# Substitutions in a minibinder designed against a bacterial phosphoesterase

The target was a bacterial phosphoesterase with the sequence: MDEQDYTIGIISDTHGLLRPGVSTVFQDVDLIIHAGDIGSQSVLNELKSMSTVVAVRGNMDHEAWARGLPLTEVAEIGKSLVYVLHDVSRLDLEPSSSGFLAVINGHTHRPLIKKQNGVLYVNPGNSGPGSSNPTVALMHIKDGTLSARVETI

The site combined strand residues with neighboring loops and a short serine-rich helix, presenting acidic side chains, hydroxyl groups and exposed backbone among hydrophobic patches.

The starting design was an 88-residue minibinder that faced this site with its third and fourth helices: DEKELIRLMLEFVREYARRNFSEEERELIRKIERFFEKELRKKKVNYKNADVIFQIFERFVRSYDRGDEEVREDAMRILFKLLKFLER

Predicted complex (target, then binder):
Amino acid sequence: MDEQDYTIGIISDTHGLLRPGVSTVFQDVDLIIHAGDIGSQSVLNELKSMSTVVAVRGNMDHEAWARGLPLTEVAEIGKSLVYVLHDVSRLDLEPSSSGFLAVINGHTHRPLIKKQNGVLYVNPGNSGPGSSNPTVALMHIKDGTLSARVETI
Amino acid sequence: DEKELIRLMLEFVREYARRNFSEEERELIRKIERFFEKELRKKKVNYKNADVIFQIFERFVRSYDRGDEEVREDAMRILFKLLKFLER
């Protein structure tokens, strides 16, 4: 993998529905991160058909198929570490002092991209059936720089 | 002083290691001890690497003391993964 450029698809709170537009937005990503509340195994399987998937368990993922999902995850992307958890209010480490470049989360259903103490926080928003404005996010690592944007689907 | 902080982290791990752990838990704790010992032998320590290991180890300790098996297993998984990544 070329460590210079990576494109990461970030999705959350699908709640059992993977909207058709997701495959278009994520068509060339190197990795998909699902920040939890997946809702069904079929959503996870569809995402895996598109790319390598990193997924964490959300507060609504309590069926048998979801018991294998981790509560938190560390994603290695080239030389960069990215931390993933569903509910950022439960963060129990200081990401900047721990060397994480980004924290990926969901839960609130509100898309948010902010940088704090050198760490990029990304919530892709709600992509599920109850959303009046469904979104995902794309995150890029280019020349050692992280950026992200929210995409309406 | 960053090196002194890492020595205190190692002391904490060694004291905690006296508890009656499963074989897998003992293996993990041994790996953490070796990681800190190796870090302390370096001319210039990598405090961020030590800090992330120690913060997740603290999650392990809290969850072990509370009997929260799910959080404990998650902390163990993350620690094994980080140790593998950071020691390459």
């Amino acid at each position: 993998m070329d460590e210079q450029d990576y494109t990461i698809g970030i999705i959350s709170d699908t709640h059992g529905l993977l909207r058709p537009g997701v495959s278009t937005v994520f068509q060339d990503v190197d990795l998909i991160i699902h920040a939890g509340d997946i809702g069904s195994q079929s959503v996870l399987n569809e995402l895996k058909s598109m790319s390598t998937v990193v997924a964490v368990r959300g507060n609504m993922d309590h069926e048998a198929w979801a018991r294998g999902l981790p509560l938190t995850e560390v994603a290695e992307i080239g030389k960069s570490l990215v931390y993933v958890l569903h509910d950022v209010s439960r963060l129990d480490l200081e990401p900047s002092s721990s060397g994480f470049l980004a924290v990926i989360n969901g839960h609130t259903h509100r898309p948010l991209i902010k940088k704090q103490n050198g760490v990029l926080y990304v919530n892709p928003g709600n992509s599920g059936p109850g959303s009046s404005n469904p979104t995902v996010a794309l995150m890029h690592i280019k020349d050692g720089t992280l950026s992200a944007r929210v995409e309406t689907i | 002083d960053e090196k002194e902080l890492i020595r205190l982290m190692l002391e904490f791990v060694r004291e905690y290691a006296r508890r009656n752990f499963s074989e897998e838990e003992r293996e993990l704790i041994r790996k953490i001890e070796r990681f800190f010992e190796k870090e302390l032998r370096k001319k210039k320590v990598n405090y961020k690497n030590a800090d992330v290991i120690f913060q997740i180890f603290e999650r392990f300790v809290r969850s072990y003391d509370r009997g929260d098996e799910e959080v404990r297993e998650d902390a163990m998984r993350i620690l094994f993964k980080l140790l593998k990544f950071l020691e390459r």

Each round tested one substitution in the best design so far, termed the incumbent. All structures and outcomes were computed, and none was measured in an experiment.

## Round 1: arginine 59 to aspartate

Changing binder arginine 59 to aspartate was strongly disfavored by the calculation, and the starting design remained the incumbent. From helix 3, Arg59 had hydrogen-bonded to target Thr72 and Tyr83 and had lain against target Asp92, forming a salt bridge. The variant could not be placed reliably on the target, so its contacts were unknown. Aspartate was probably too short to reach the hydroxyl groups, and its negative charge would be expected to repel Asp92.

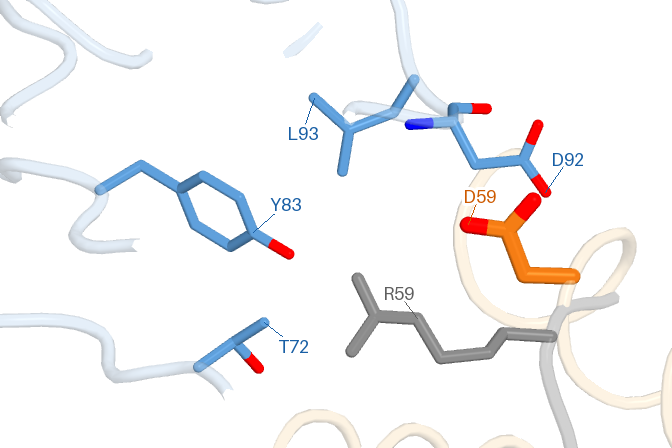
Arginine 59 to aspartate, with the old side chain in gray, the new one in orange, and target Thr72, Tyr83, Asp92 and Leu93 in blue. Each close-up shows one of several predicted models, with close polar atoms joined by dashes; only those that persist from model to model count as bonds in the text.

## Round 2: lysine 48 to tyrosine

The calculation favored lysine 48 to tyrosine, and this variant became the incumbent. Lys48, in helix 3, had only grazed target Ser96 through Gly99, whereas the tyrosine packed against Ser97, Ser98 and Gly99. Such small residues leave a shallow surface that a flat ring can plausibly cover better than a flexible, charged chain.

Nearby, binder Asp51 gained packing on target Ser97 and a hydrogen bond to Ser98, and binder Gln55 gained a hydrogen bond to Ser97. In helix 4, binder Ile78 lost its packing on target Glu73 and Val74.

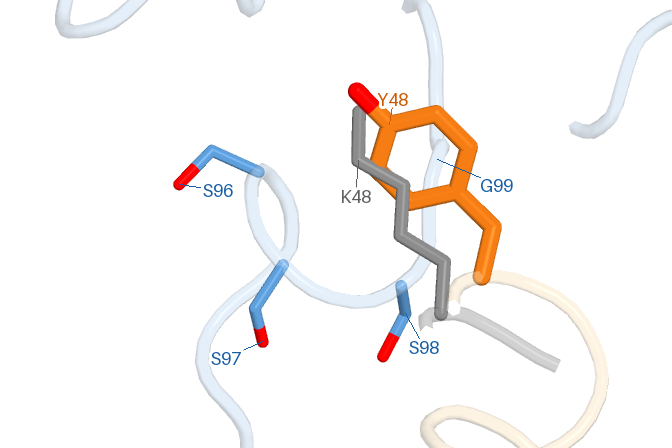
Lysine 48 to tyrosine, shown with target Ser96, Ser97, Ser98 and Gly99.

## Round 3: isoleucine 78 to leucine

Isoleucine 78 to leucine was favored and was carried forward alongside Tyr48. In the incumbent, Ile78 had rested on target Thr72, while the leucine lay against target Val74. The two side chains are equal in size but branch at different carbons, so the gain probably reflected a better fit to the nonpolar valine. Leucine's greater preference for helices may also have contributed.

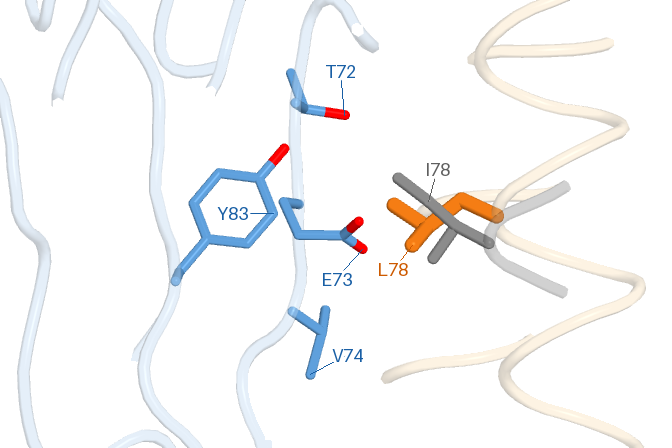
Isoleucine 78 to leucine, shown with target Thr72, Glu73, Val74 and Tyr83.

## Round 4: lysine 81 to isoleucine

The substitution of lysine 81 to isoleucine was disfavored by a wide margin and was discarded. Lys81 had extended from helix 4 to form a salt bridge with target Glu73 and a hydrogen bond to the backbone of Val74. With isoleucine, the prediction gave no dependable arrangement of the complex. A short hydrocarbon side chain can make neither interaction, which suggested that the lysine's amino group helped to anchor the helix on the target strand.

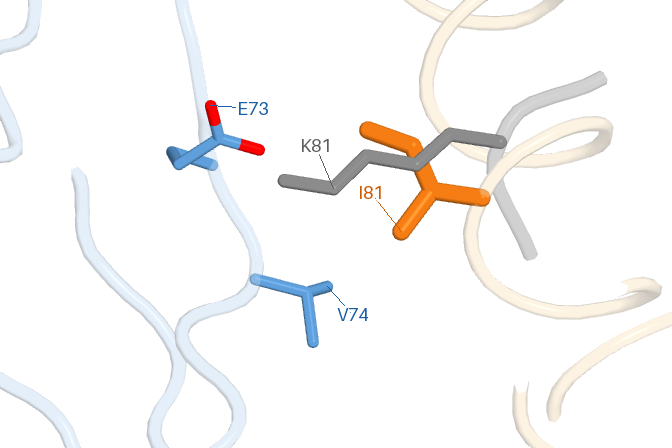
Lysine 81 to isoleucine, beside target Glu73 and Val74.

## Round 5: arginine 62 to glutamine

Arginine 62 to glutamine was disfavored, leaving the incumbent in place. Arg62, in helix 3, had formed a salt bridge with target Asp92, the residue also engaged by binder Arg59. The shorter, neutral glutamine made no persistent contact with the target, and binder Asp51 lost a hydrogen bond to the backbone of target Ser98. The acidic loop therefore appeared to benefit from positive charge beyond that supplied by Arg59.

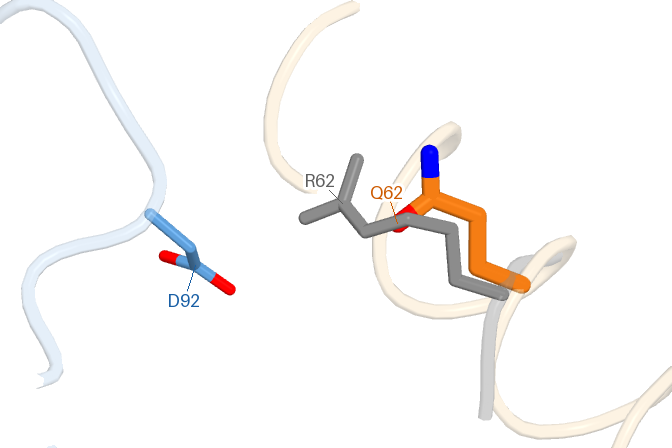
Arginine 62 to glutamine, shown with target Asp92.

## Round 6: glutamine 55 to tyrosine

The calculation disfavored glutamine 55 to tyrosine, and glutamine was retained. In helix 3, Gln55 had packed against target Leu93 while hydrogen-bonding to Ser97, Ser98 and the backbone of Glu94. Tyrosine lay against Leu93 and Glu94 but made none of these bonds, and the bond from binder Asp51 to the target Ser98 backbone also disappeared. Ring packing apparently did not compensate for an amide able to donate and accept hydrogen bonds within a small space.

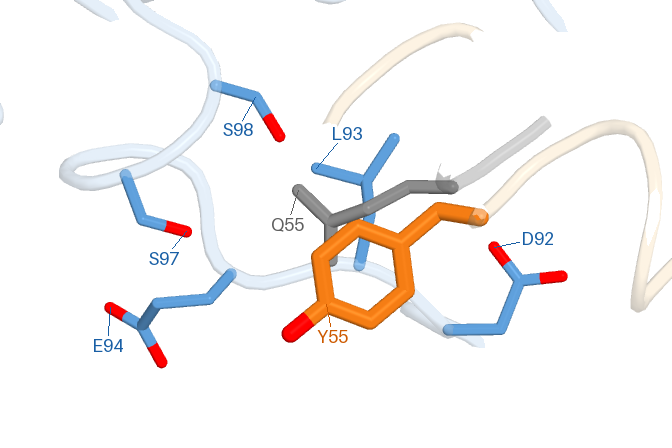
Glutamine 55 to tyrosine, among target Asp92, Leu93, Glu94, Ser97 and Ser98.

## Round 7: phenylalanine 85 to tyrosine

Phenylalanine 85 to tyrosine was neither favored nor disfavored, so the incumbent stood. Phe85, late in helix 4, had packed on target Glu76 and Leu81 in the starting design, but by this round it only brushed Glu76. Tyrosine made the same marginal contact, and its added hydroxyl evidently found no partner on the target.

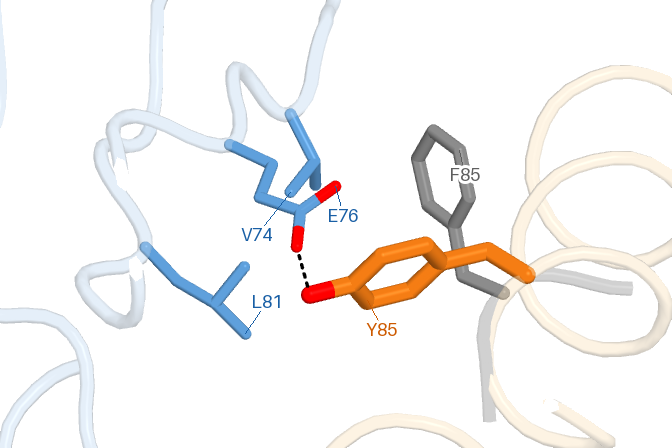
Phenylalanine 85 to tyrosine, shown with target Val74, Glu76 and Leu81.

## Round 8: tyrosine 48 to phenylalanine

The calculation was essentially indifferent to tyrosine 48 to phenylalanine, and Tyr48 was kept. Phenylalanine covered target Ser97, Ser98 and Gly99 as tyrosine had. Because the two differ only by a hydroxyl, the comparison suggested that the ring accounted for the gain in round 2.

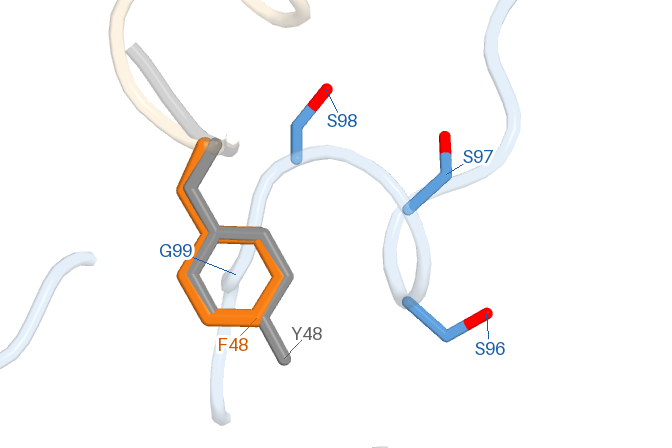
Tyrosine 48 to phenylalanine, beside target Ser96, Ser97, Ser98 and Gly99.

## Round 9: phenylalanine 85 to methionine

Phenylalanine 85 to methionine was favored by the calculation and joined Tyr48 and Leu78 in the incumbent. Where the ring had scarcely reached target Glu76, methionine packed against it. An unbranched, flexible side chain may have settled along the glutamate more readily than either aromatic residue. The backbone of binder Val52 also gained a hydrogen bond to target Ser98, so a small adjustment of the wider interface may have supplied part of the benefit.

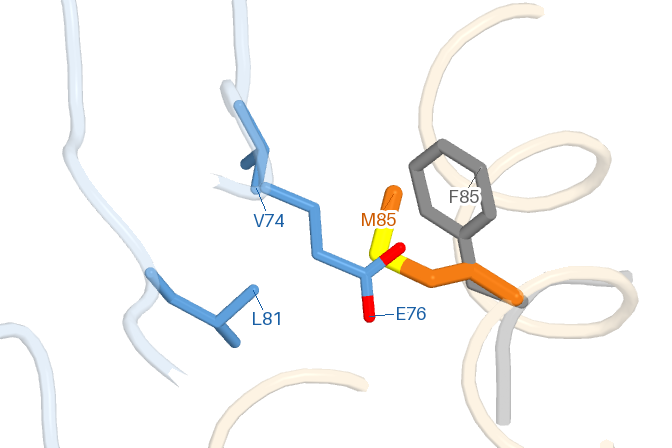
Phenylalanine 85 to methionine, shown with target Val74, Glu76 and Leu81.

## Round 10: glutamine 55 to aspartate

Changing glutamine 55 to aspartate was disfavored, and the variant was set aside. Aspartate preserved the packing on target Leu93 and the hydrogen bond to Ser98, but not the bonds to Ser97 and the Glu94 backbone. The backbone bond from binder Val52 to target Ser98 was lost as well. Shorter reach and the lack of a donor group were likely causes, perhaps compounded by negative charge near an acidic loop.

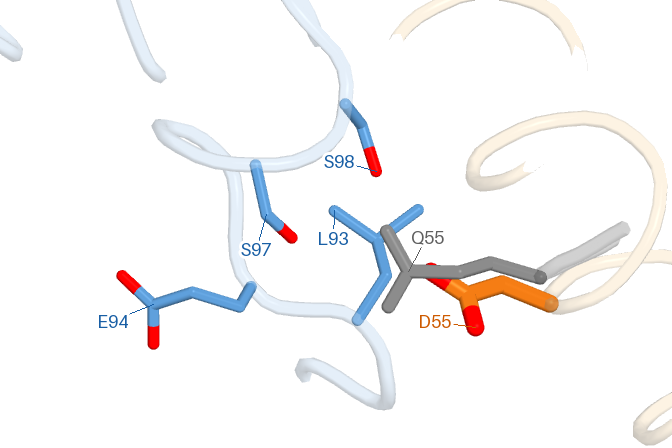
Glutamine 55 to aspartate, among target Leu93, Glu94, Ser97 and Ser98.

## Round 11: valine 71 to tyrosine

Valine 71 to tyrosine made no appreciable difference and was not adopted. Binder Val71, early in helix 4, had made only glancing contact with target Leu71. The tyrosine packed on that leucine and formed a hydrogen bond to target Arg90. These added contacts did not explain the neutral result.

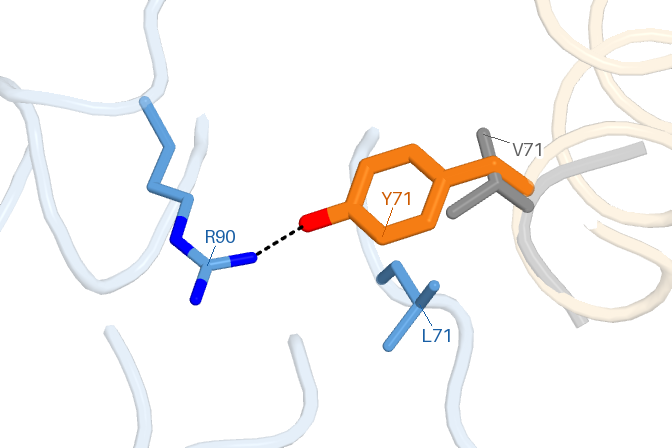
Binder valine 71 to tyrosine, shown with target Leu71 and Arg90.

## Round 12: leucine 78 to histidine

The calculation strongly disfavored leucine 78 to histidine, and leucine stayed. Whereas Leu78 had packed on target Val74, histidine lay against Thr72, Glu73 and Val74 and hydrogen-bonded to Thr72 and the Val74 backbone. Binder Met85 also gained contact with Val74.

However, binder Asp74 lost its hydrogen bonds to the side chain and backbone of target Thr72, and binder Glu70 no longer packed on target Leu71. The polar ring may have competed with Asp74 for the threonine, gaining its own contacts at the expense of more valuable ones earlier in helix 4.

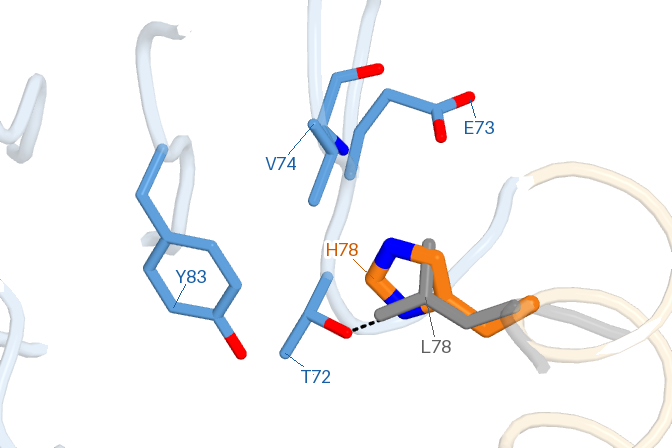
Leucine 78 to histidine, shown with target Thr72, Glu73, Val74 and Tyr83.

## Round 13: tyrosine 48 to phenylalanine

Tyrosine 48 to phenylalanine, now tested with Met85 present, was again neutral, and the incumbent was unchanged. Either ring rested on target Ser97, Ser98 and Gly99. Binder Met85 gained packing on target Val74 without evident benefit. As in round 8, the tyrosine hydroxyl appeared dispensable.

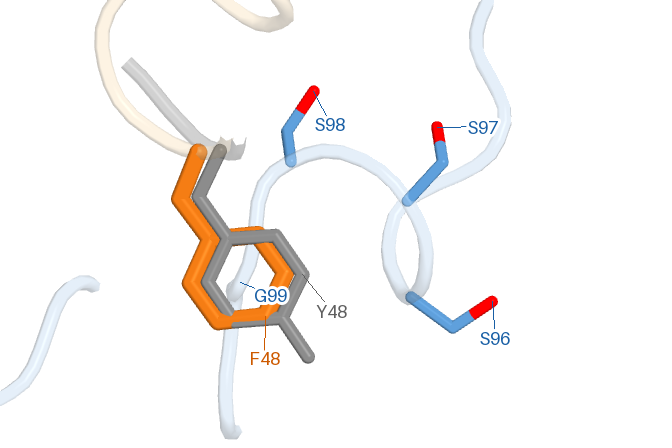
Tyrosine 48 to phenylalanine, shown with target Ser96 through Gly99.

## Round 14: arginine 77 to histidine

Arginine 77 to histidine was disfavored by the calculation and was not carried forward. From helix 4, Arg77 had packed on target Pro70, hydrogen-bonded to the Thr72 backbone and formed a salt bridge with Glu73. Histidine only skimmed Pro70 and Glu73. Binder Leu78 gained packing on target Glu73, while binder Val52 lost its backbone bond to target Ser98. Being shorter and mostly uncharged at neutral pH, histidine probably could not span the groups that arginine had linked.

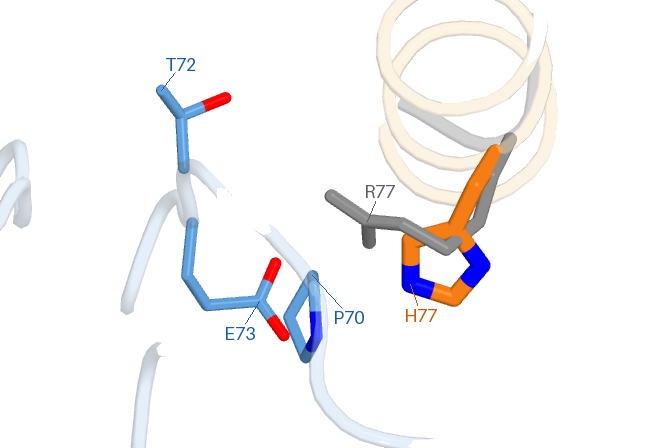
Arginine 77 to histidine, beside target Pro70, Thr72 and Glu73.

## Round 15: glutamine 55 to isoleucine

The substitution of glutamine 55 to isoleucine was heavily disfavored, and Gln55 remained. Isoleucine kept the packing on target Leu93 but could not hydrogen-bond to Glu94, Ser97 or Ser98. In addition, binder Asp51 lost its hydrogen bond and packing with target Ser97, and binder Val52 lost its backbone bond to Ser98.

Every replacement at this position preserved contact with Leu93 yet was disfavored, which pointed to glutamine's hydrogen bonds as the important feature. The wider disruption around Ser97 may explain why isoleucine fared worst.

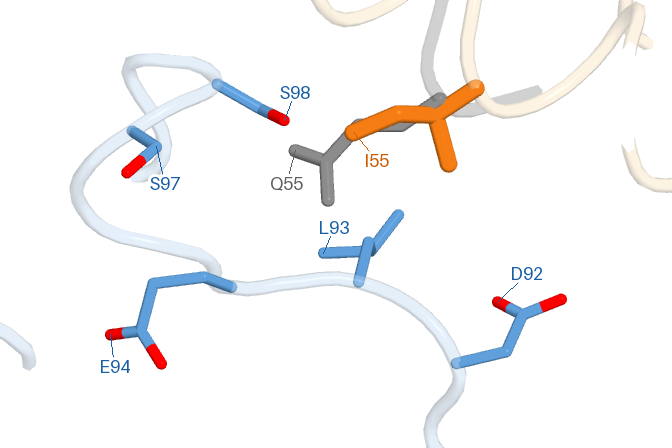
Glutamine 55 to isoleucine, among target Asp92, Leu93, Glu94, Ser97 and Ser98.

## Round 16: arginine 88 to asparagine

The calculation showed no real preference when arginine 88 was changed to asparagine, and arginine was kept. Arg88, in the loop at the binder's C terminus, had formed a salt bridge with target Glu76, whereas asparagine made no lasting contact. A salt bridge at a presumably mobile, solvent-exposed chain end may have contributed little.

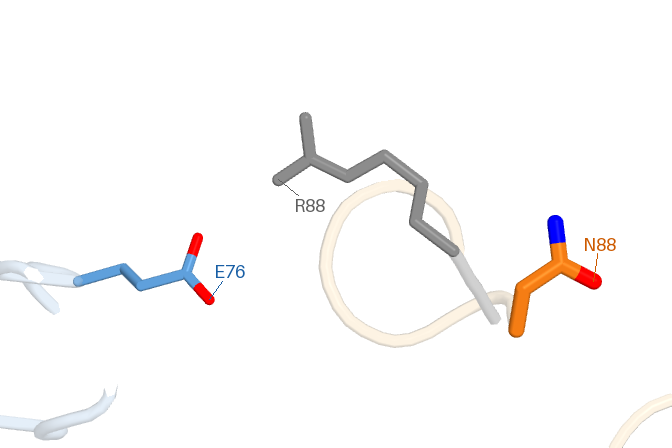
Arginine 88 to asparagine, shown with target Glu76.

## Lysine 48 to tyrosine, isoleucine 78 to leucine and phenylalanine 85 to methionine combined

The best design overall carried the substitutions from rounds 2, 3 and 9. The calculation strongly favored it over the starting design, and its interface was predicted with confidence.

Its sequence was: DEKELIRLMLEFVREYARRNFSEEERELIRKIERFFEKELRKKKVNYYNADVIFQIFERFVRSYDRGDEEVREDAMRLLFKLLKMLER

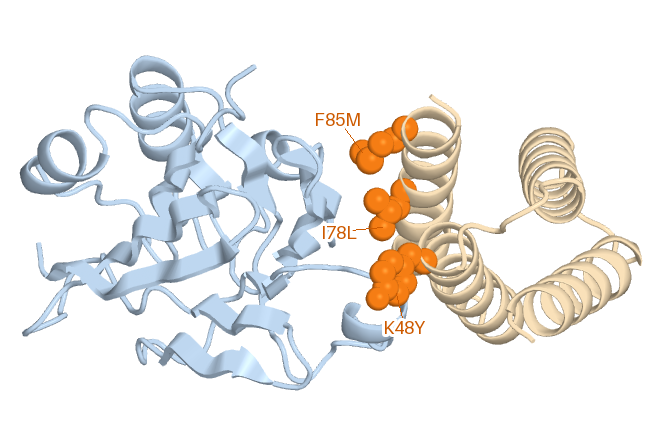
The whole final complex, with the target in pale blue, the binder in pale orange and the side chains that differ from the start as orange spheres.

On binder helix 3, the predictions favored an aromatic ring at position 48 over target Ser97 to Gly99, a glutamine at 55 to bond with the target serines and Glu94 backbone, and arginines at 59 and 62 facing target Asp92. On helix 4, they favored long, positively charged side chains at 77 and 81 for target Glu73 and the adjacent backbone, leucine at 78 against target Val74, and flexible methionine at 85 against target Glu76. Binder Asp51, Val52, Glu70, Asp74 and Leu82 also formed part of the interface but were never varied.

The changes to avoid, according to the predictions, were removing or reversing the positive charges facing target Asp92 and Glu73, replacing the amide at binder position 55, and placing a polar ring at 78. The substitutions tried at binder positions 71 and 88 mattered little. Overall, the calculation favored better-fitting packing around an intact polar network, and added contacts alone did not ensure a gain.